Nanobody variants against a GreA/GreB family elongation factor

The target is a GreA/GreB family elongation factor from Alcanivoracaceae.

Target sequence: MVRKYAVRNPCCFPPGPGEISAVLGKLEALNHADGEPRASVGTIVRMEDLLSGEQGFFQLVWPDDAAPEQDRLSILSPLGAALLGARCGDEVTVTLFGCRCDFRVLALREARPPEDSAVPS

Starting nanobody sequence: QLQLVESGGGLVQAGGSLRLSCTASGSTRLMGWFRQGPGKEREFVAVIFIKDGTKYYVDSVKGRFTISRDNAKNTLYLQMNSLKSEDTAVYYCAAVPPGSTSGELYWGKGTRVTVSS

Predicted structure:
Amino acid sequence: MVRKYAVRNPCCFPPGPGEISAVLGKLEALNHADGEPRASVGTIVRMEDLLSGEQGFFQLVWPDDAAPEQDRLSILSPLGAALLGARCGDEVTVTLFGCRCDFRVLALREARPPEDSAVPS
Amino acid sequence: QLQLVESGGGLVQAGGSLRLSCTASGSTRLMGWFRQGPGKEREFVAVIFIKDGTKYYVDSVKGRFTISRDNAKNTLYLQMNSLKSEDTAVYYCAAVPPGSTSGELYWGKGTRVTVSS
């Protein structure tokens, strides 16, 4: 579901100047934040489309690392920018394809050498 | 480890100009400027993405500040014109190395800009 949006329409809503200011401001704040986990670059976000109930995963990445076929979502895309700084349980609203879309953040996971052999600490 | 050294700060009268420089010790995917005014939180000012040269600015500086980069020298510039007292701040260079997979920004130590009326 969410993967298809990114694959079919990668970066279809280019960031405006105000959008990038918000993105970089969020990143600066996240670099200094102490508290409950929030989505940042590298975070894998599980979310639910509140209209359809479909769930999906995206990893938030820098624009030059975007790869929609690998579920890598640019932080400058409309959805990526809206997810940046989100907490588990947050509802995120974006305009996609000229329509308002509502998602719920279900889980946040930090990217690390992910392979199946990862050992819990 | 990427290191950033800023220079060019100083005292200037309102309406005046200053040019800040920031030299990076290695390659970057983006470089930019933040500033922290007295009693305020650090705020975004401008950024340039190195690959395509795309530039962005906070609304309050558009038309007055110009960000640029000399790729050969790994040096970032901020040309600040029509300075206002509100621009008084410590200006920090920020950068992200190529290949980084996190949102961590690397910071210089800052250079002070004081705009007097």

All structures and binding outcomes here are computed predictions, not measurements.

Suppose someone swaps E104K into the starting nanobody. Is that an upgrade for binding? No, the prediction is more of a wash. Binder Glu104 only grazes target Asn31, and lysine does the same, so charge seems to matter little here. The starting sequence remains the working design.

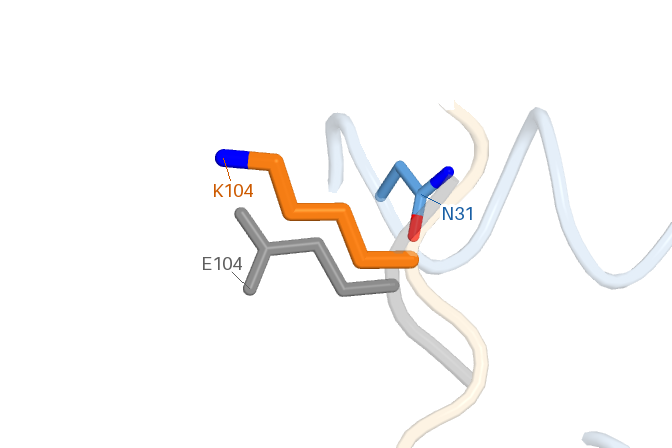
E104K beside target Asn31, with the old side chain in gray, the new one in orange and the target in blue. These views use one predicted model apiece and draw its polar contacts as dashes; the discussion ignores those that don't recur across predictions.

With V47Y+S100F+L105N, is binding tightened or loosened? Greatly loosened, by the look of the prediction, so the changes are dropped. In the working design, binder Val47 rests against target Leu24, and binder Leu105 lies against target Glu28 while making a backbone hydrogen bond to Asn31. Binder Ser100 hardly reaches the target. The variant has no reliable bound structure, so a disturbed fit along this target helix is only an inference.

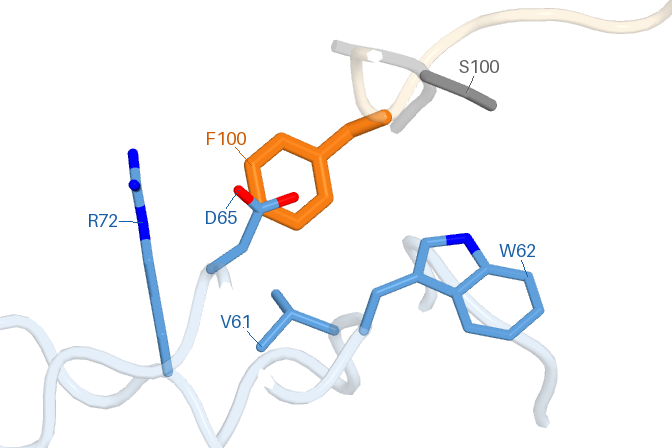
S100F, laid onto the working design's pose, near target Val61, Trp62, Asp65 and Arg72.

Does L30N+V47I+E104L help or hurt? It hurts predicted binding badly and is set aside. Before the step, binder Leu30 and Val47 cover target Trp62 and Leu24 respectively, while binder Glu104 is peripheral. Polar asparagine may be a poor substitute for leucine against the tryptophan ring, but the variant cannot be placed with confidence and no change is isolated.

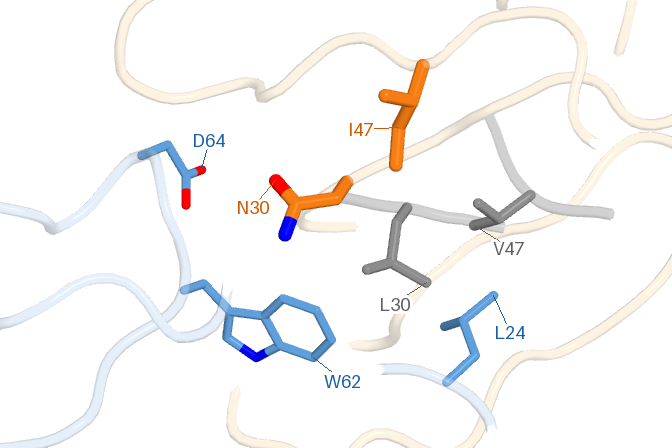
L30N+V47I with target Leu24, Trp62 and Asp64.

How is binding affected by S100Y? In the prediction it isn't, really, and serine stays. Binder Ser100 skims target Trp62 and Asp65, whereas tyrosine hydrogen-bonds to target Gln59 and leans on Arg72 and Pro113. Other contacts come and go, with binder Phe44 and Val47 both losing target Leu24, so gains and losses may cancel.

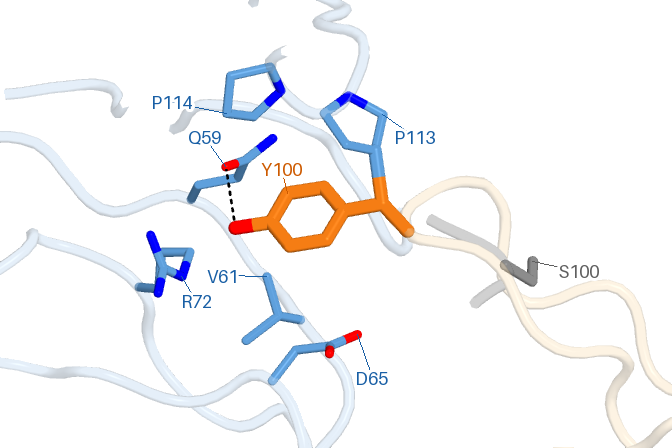
S100Y with target Gln59, Asp65, Arg72 and Pro113.

Suppose R29Y is swapped in. Would that be an upgrade? Yes, a predicted upgrade, and it enters the working design. Binder Arg29 lies against target Trp62 and forms salt bridges with Asp64 and Asp65. Tyrosine gives up the bridges but sits against both Trp62 and Asp64, suggesting that aromatic packing can make up for charge pairing here. Elsewhere, binder Leu105 gains packing against target Leu27 and Asn31, while binder Phe49 loses target Pro63.

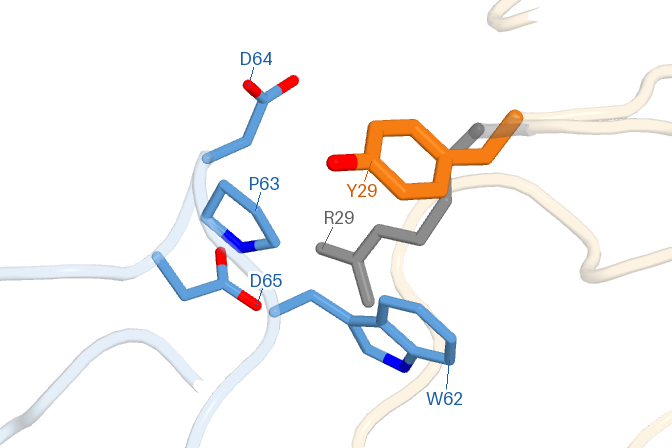
R29Y with target Trp62, Pro63, Asp64 and Asp65.

With L30V+G103T+L105F, is binding tightened or loosened? Sharply loosened, as modelled, and nothing is kept. Binder Leu30 normally touches target Trp62, and binder Gly103 and Leu105 both make backbone hydrogen bonds to target Asn31. Shortening the first residue while enlarging the others could spoil that fit, though there is no trustworthy new pose to check.

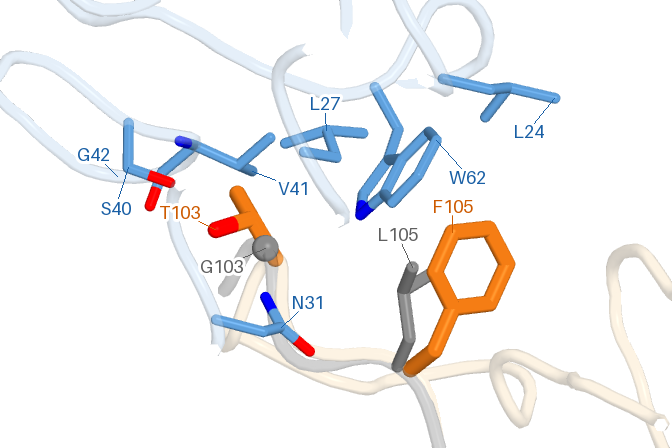
G103T+L105F, laid onto the working design's pose, near target Leu24, Leu27, Asn31 and Val41.

Does Y29N+V47Y+S102M help or hurt? It hurts severely in the prediction, so the working design stands. The step replaces binder Tyr29 and Ser102, which meet target Trp62 through packing and a backbone hydrogen bond respectively, and binder Val47, which meets target Leu24. No dependable pose results. Both steps containing V47Y fare very poorly, hinting at limited room, but each includes other changes.

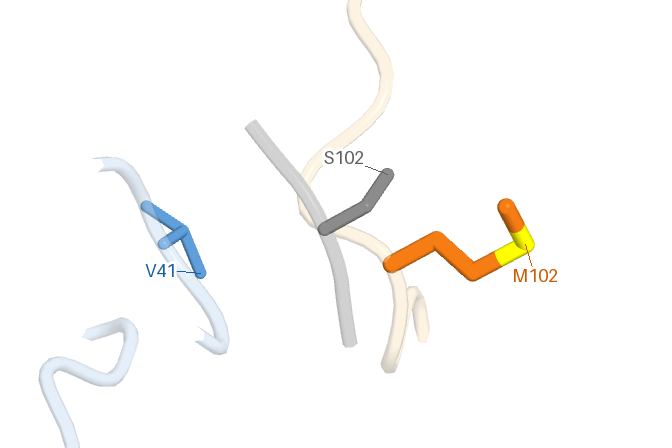
S102M, laid onto the working design's pose, beside target Val41.

How is binding affected by T101Y+G103A+E104Y? Positively, as computed, and all three are carried forward. Binder Thr101 only brushes target Val41 and Gly42, but tyrosine reaches across target Gly42, Ala111 and Pro114 and hydrogen-bonds to Gln59. Binder Ala103 trades glycine's backbone bond to target Asn31 for contact with Val41, and binder Tyr104 settles against Asn31, which glutamate scarcely reached. The pose shifts, shedding some packing on target Leu27 and Glu28. The newly covered surface probably outweighs that loss, though the credit belongs to the group.

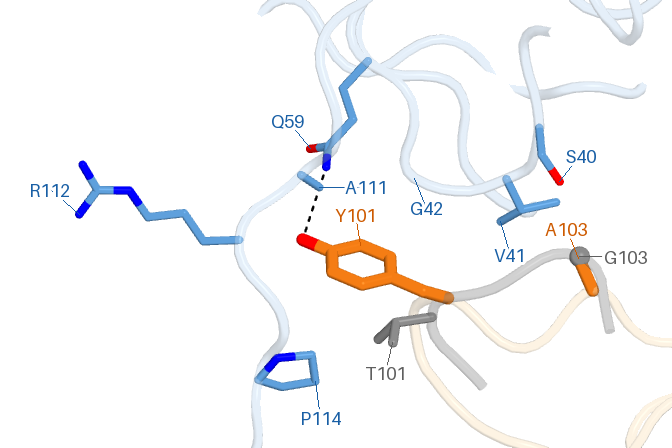
T101Y+G103A with target Val41, Gly42, Gln59, Ala111 and Pro114.

Suppose someone makes L105H. Would that be an upgrade? No, a large predicted downgrade, and leucine stays. Binder Leu105 rests on target Glu28 and makes a backbone bond to Asn31, while the histidine variant has no convincing placement. This single change shows that the position is sensitive, perhaps because a flat, polar ring cannot sit against the helix as leucine does.

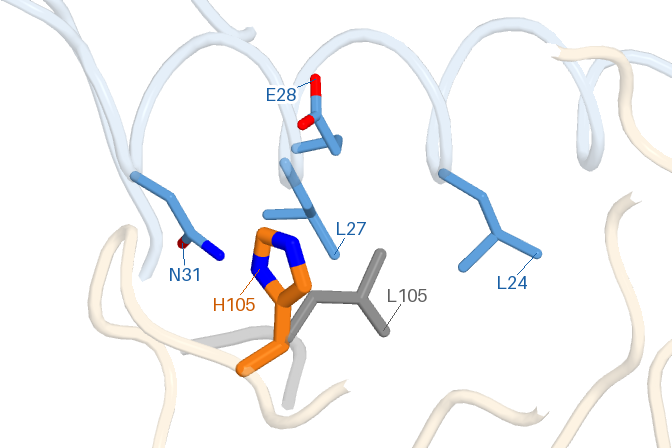
L105H, laid onto the working design's pose, near target Leu24, Leu27, Glu28 and Asn31.

With Y29R+Y104R+L105F, is binding tightened or loosened? Loosened, going by the prediction, so the set is dropped. Binder Arg29 regains its salt bridges to target Asp64 and Asp65, but binder Arg104 loses most of tyrosine's contact with target Asn31. Binder Phe105 meets target Leu27 and Trp62, giving up Glu28 and the backbone bond to Asn31. Reduced contact with Asn31 is a plausible cause.

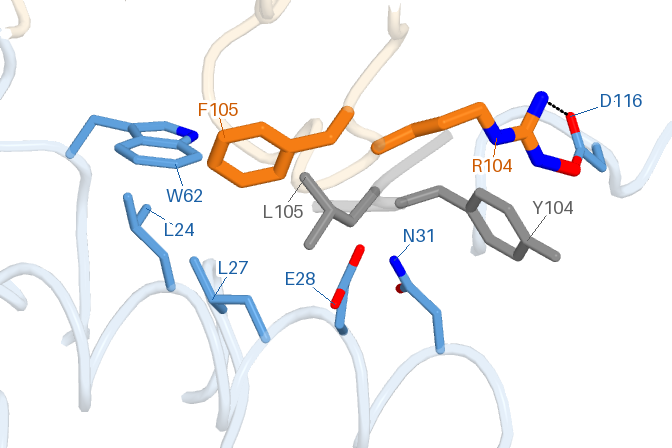
Y104R+L105F with target Leu27, Glu28, Asn31 and Trp62.

Does T28P+Y29R+K51G help or hurt? It helps predicted binding, and this becomes the working design. Binder Arg29 keeps tyrosine's contact with target Trp62 and adds salt bridges to Asp64 and Asp65. Before and after, binder position 28 has no steady partner and position 51 merely skirts target Asp64. Elsewhere, binder Phe49 gains target Pro63, and binder Tyr56 gains target Pro15 and Leu76. Since tyrosine outranks arginine in the earlier single swap, the bridges alone are a doubtful explanation. Proline and glycine may help by reshaping the binder's loops.

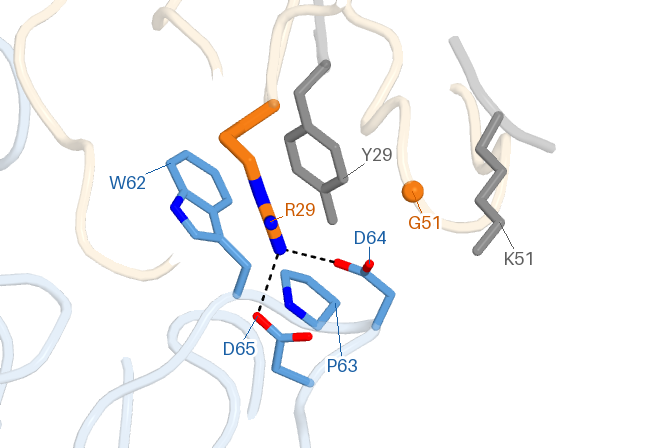
Y29R+K51G with target Trp62, Pro63, Asp64 and Asp65.

How is binding affected by L105I? Very negatively, in the model, so leucine is retained. Isoleucine touches target Leu24 and Leu27 but loses leucine's backbone bond to Asn31. Binder Ala103 and Trp107 pick up hydrogen bonds, while binder Phe44 and Tyr56 lose target Leu24 and Leu76 respectively. Isoleucine is similarly hydrophobic but branches closer to the backbone, so shape appears to matter here.

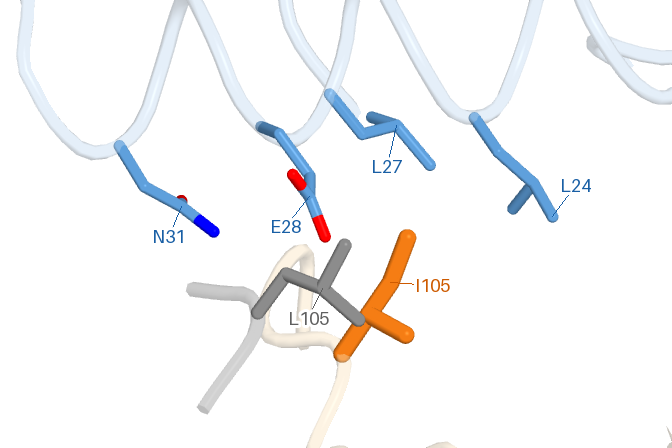
L105I with target Leu24, Leu27, Glu28 and Asn31.

Suppose R29G+Y56K+S102F goes in. Is that an upgrade? No, a steep computed downgrade, and it is discarded. It removes the salt bridges of binder Arg29, puts a charge where binder Tyr56 covers nonpolar target Pro15, Ile20 and Leu76, and adds bulk where binder Ser102 has a backbone bond to target Trp62. Any of these could contribute, and no credible pose is available to inspect.

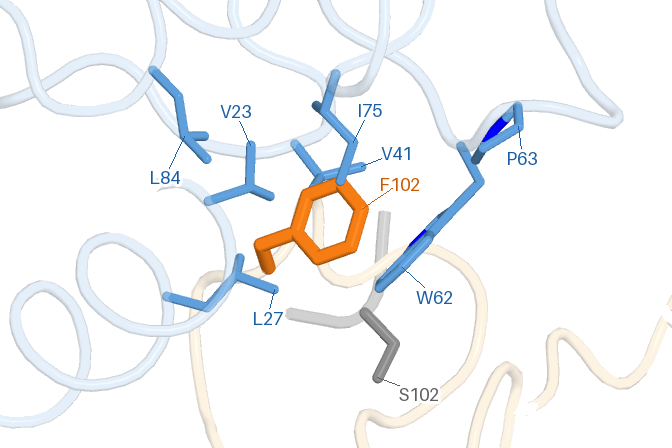
S102F, laid onto the working design's pose, near target Leu27, Val41, Trp62 and Ile75.

With R29F+Y56V+Y104L, is binding tightened or loosened? Much loosened, the prediction suggests, and the working design is unchanged. Phenylalanine cannot pair with target Asp64 and Asp65 as arginine does. Smaller side chains also replace the tyrosines covering target Pro15, Ile20, Leu76 and Asn31. Lost coverage is a reasonable guess, but the variant's placement is too uncertain to confirm it.

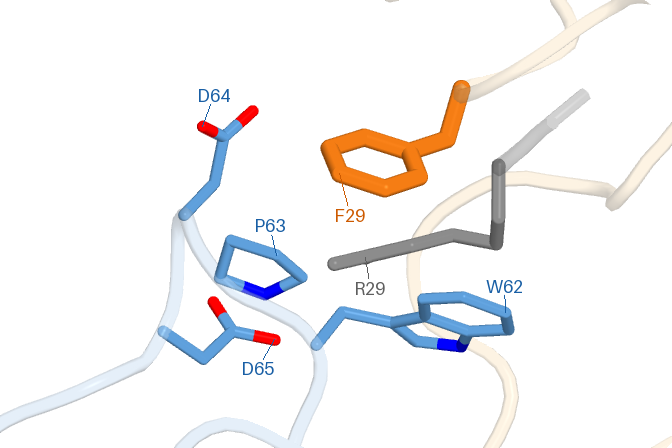
R29F with target Trp62, Pro63, Asp64 and Asp65.

Does Y101A help or hurt? It hurts modelled binding a great deal, and tyrosine stays. Binder Tyr101 spans target Gly42, Gln59 and the loop from Ala111 to Pro114, with a hydrogen bond to Gln59. Alanine only just reaches target Ser40 and Val41, and binder Ser102 loses its backbone bond to target Trp62. This isolated change supports Tyr101 as an anchor that may also steady its own loop.

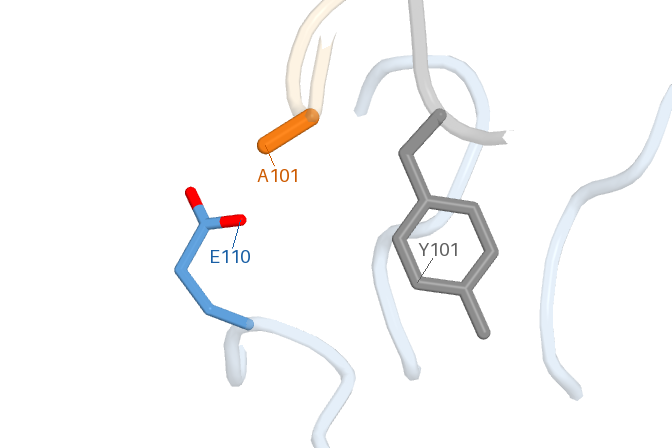
Y101A, with the old binder laid onto the new pose and target Glu110 drawn.

How is binding affected by L30F+Y56S+A103Y? Negatively, by a wide predicted margin, so none is adopted. Binder Phe30 keeps target Trp62 and adds Leu24, and binder Tyr103 extends beyond target Val41 to target Leu30, Ser40 and Val119. Binder Ser56, however, keeps only target Ile20, losing Pro15 and Leu76. That loss, or strain from the larger rings, may outweigh the gains, but the contacts do not settle it.

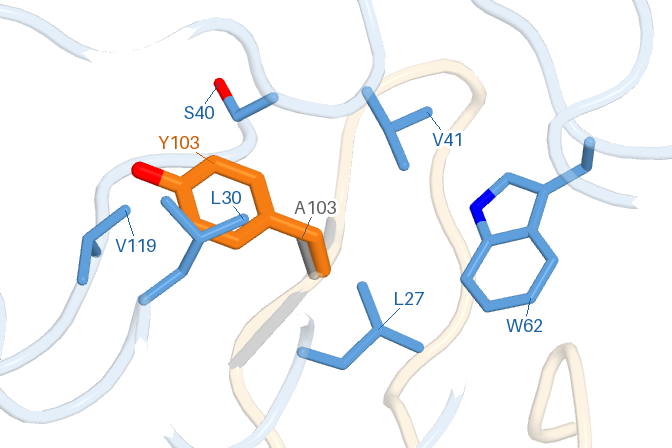
A103Y with target Leu30, Ser40, Val41 and Val119.

Suppose someone tries R29E+Y101V+L105D. Would that be an upgrade? No, a major downgrade is predicted, and the changes are left behind. Glutamate puts a negative charge where binder Arg29 pairs with target Asp64 and Asp65. The step also replaces binder Tyr101 and Leu105, which bond to target Gln59 and Asn31 respectively and are each sensitive on their own. No reliable pose emerges, and all three changes are suspects.

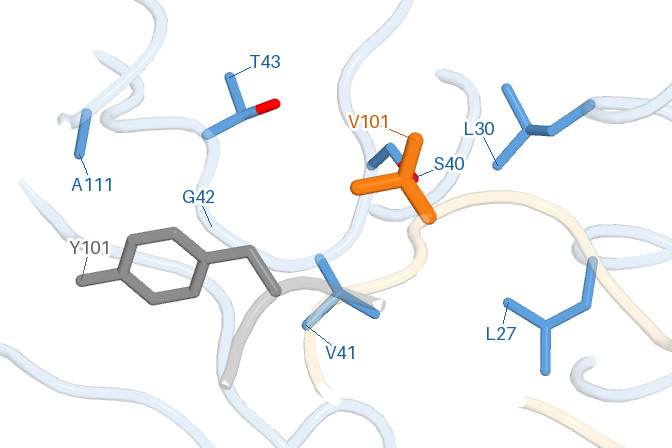
Y101V, laid onto the working design's pose, near target Ser40, Val41, Gly42 and Ala111.

With R29Q+S100R+Y104R, is binding tightened or loosened? Loosened, by the look of the model, and the set is not kept. Binder Gln29 touches and hydrogen-bonds to target Trp62 but loses the salt bridges. Binder Arg104, like tyrosine, lies against target Asn31. Where binder Ser100 makes only glancing contacts, arginine meets target Asp65 but comes close to target Arg72. Repulsion there and the missing bridges may both contribute.

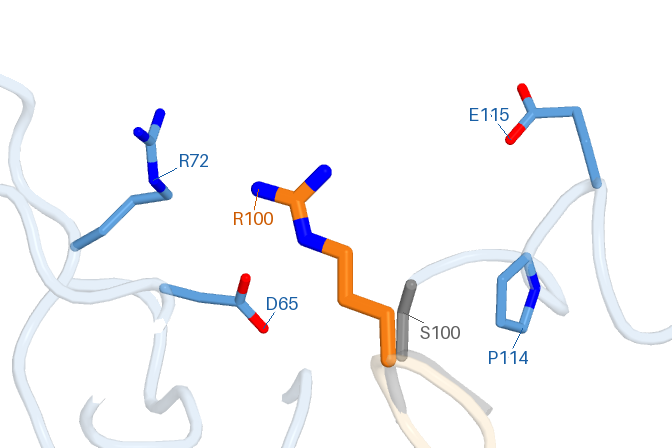
S100R with target Asp65, Arg72, Pro114 and Glu115.

The best design overall carries T28P+K51G+T101Y+G103A+E104Y, with binder position 29 back at arginine. Its interface is confidently modelled, and it is predicted to bind far better than the start.

Final sequence: QLQLVESGGGLVQAGGSLRLSCTASGSPRLMGWFRQGPGKEREFVAVIFIGDGTKYYVDSVKGRFTISRDNAKNTLYLQMNSLKSEDTAVYYCAAVPPGSYSAYLYWGKGTRVTVSS

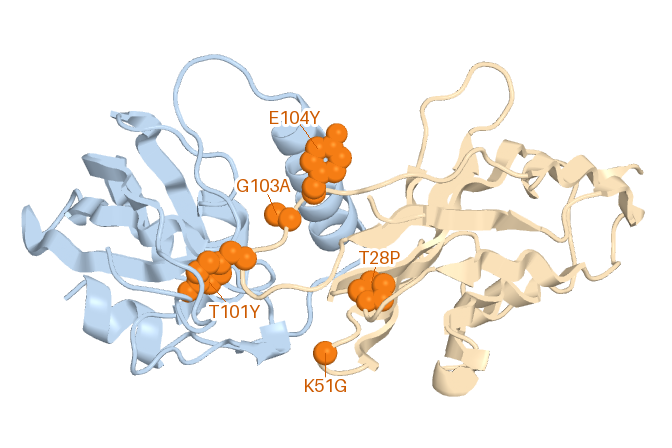
The final complex, with the target in pale blue, the binder in pale orange and side chains that differ from the start as orange spheres.

The predictions most clearly favor tyrosine at binder position 101 and leucine at 105. The tyrosine offers a broad ring to the target's Ala111 to Pro114 loop and a hydrogen bond to its Gln59. The leucine seems to have the shape that preserves a backbone bond to target Asn31. Binder Ala103 against target Val41 and Tyr104 against target Asn31 are favored as part of a group, as are binder Pro28 and Gly51.

The favored interface is otherwise largely hydrophobic. Binder Leu30, Phe49 and Val96 surround target Trp62, binder Phe34, Phe44 and Val47 cover target Leu24, and binder Tyr56 spans target Pro15, Ile20 and Leu76. Target Glu28 takes a salt bridge from binder Arg42 and packing from binder Trp107. Binder position 29 suits arginine or tyrosine, both large enough to lie against target Trp62 and reach Asp64.

Above all, the predictions argue against shrinking binder Tyr101 or replacing Leu105, even with isoleucine. Less firmly, because the evidence comes from combined changes, they disfavor removing the ring at binder position 56, adding bulk at 47 or 102, going larger than alanine at 103, and placing like charges near target Asp64, Asp65 or Arg72.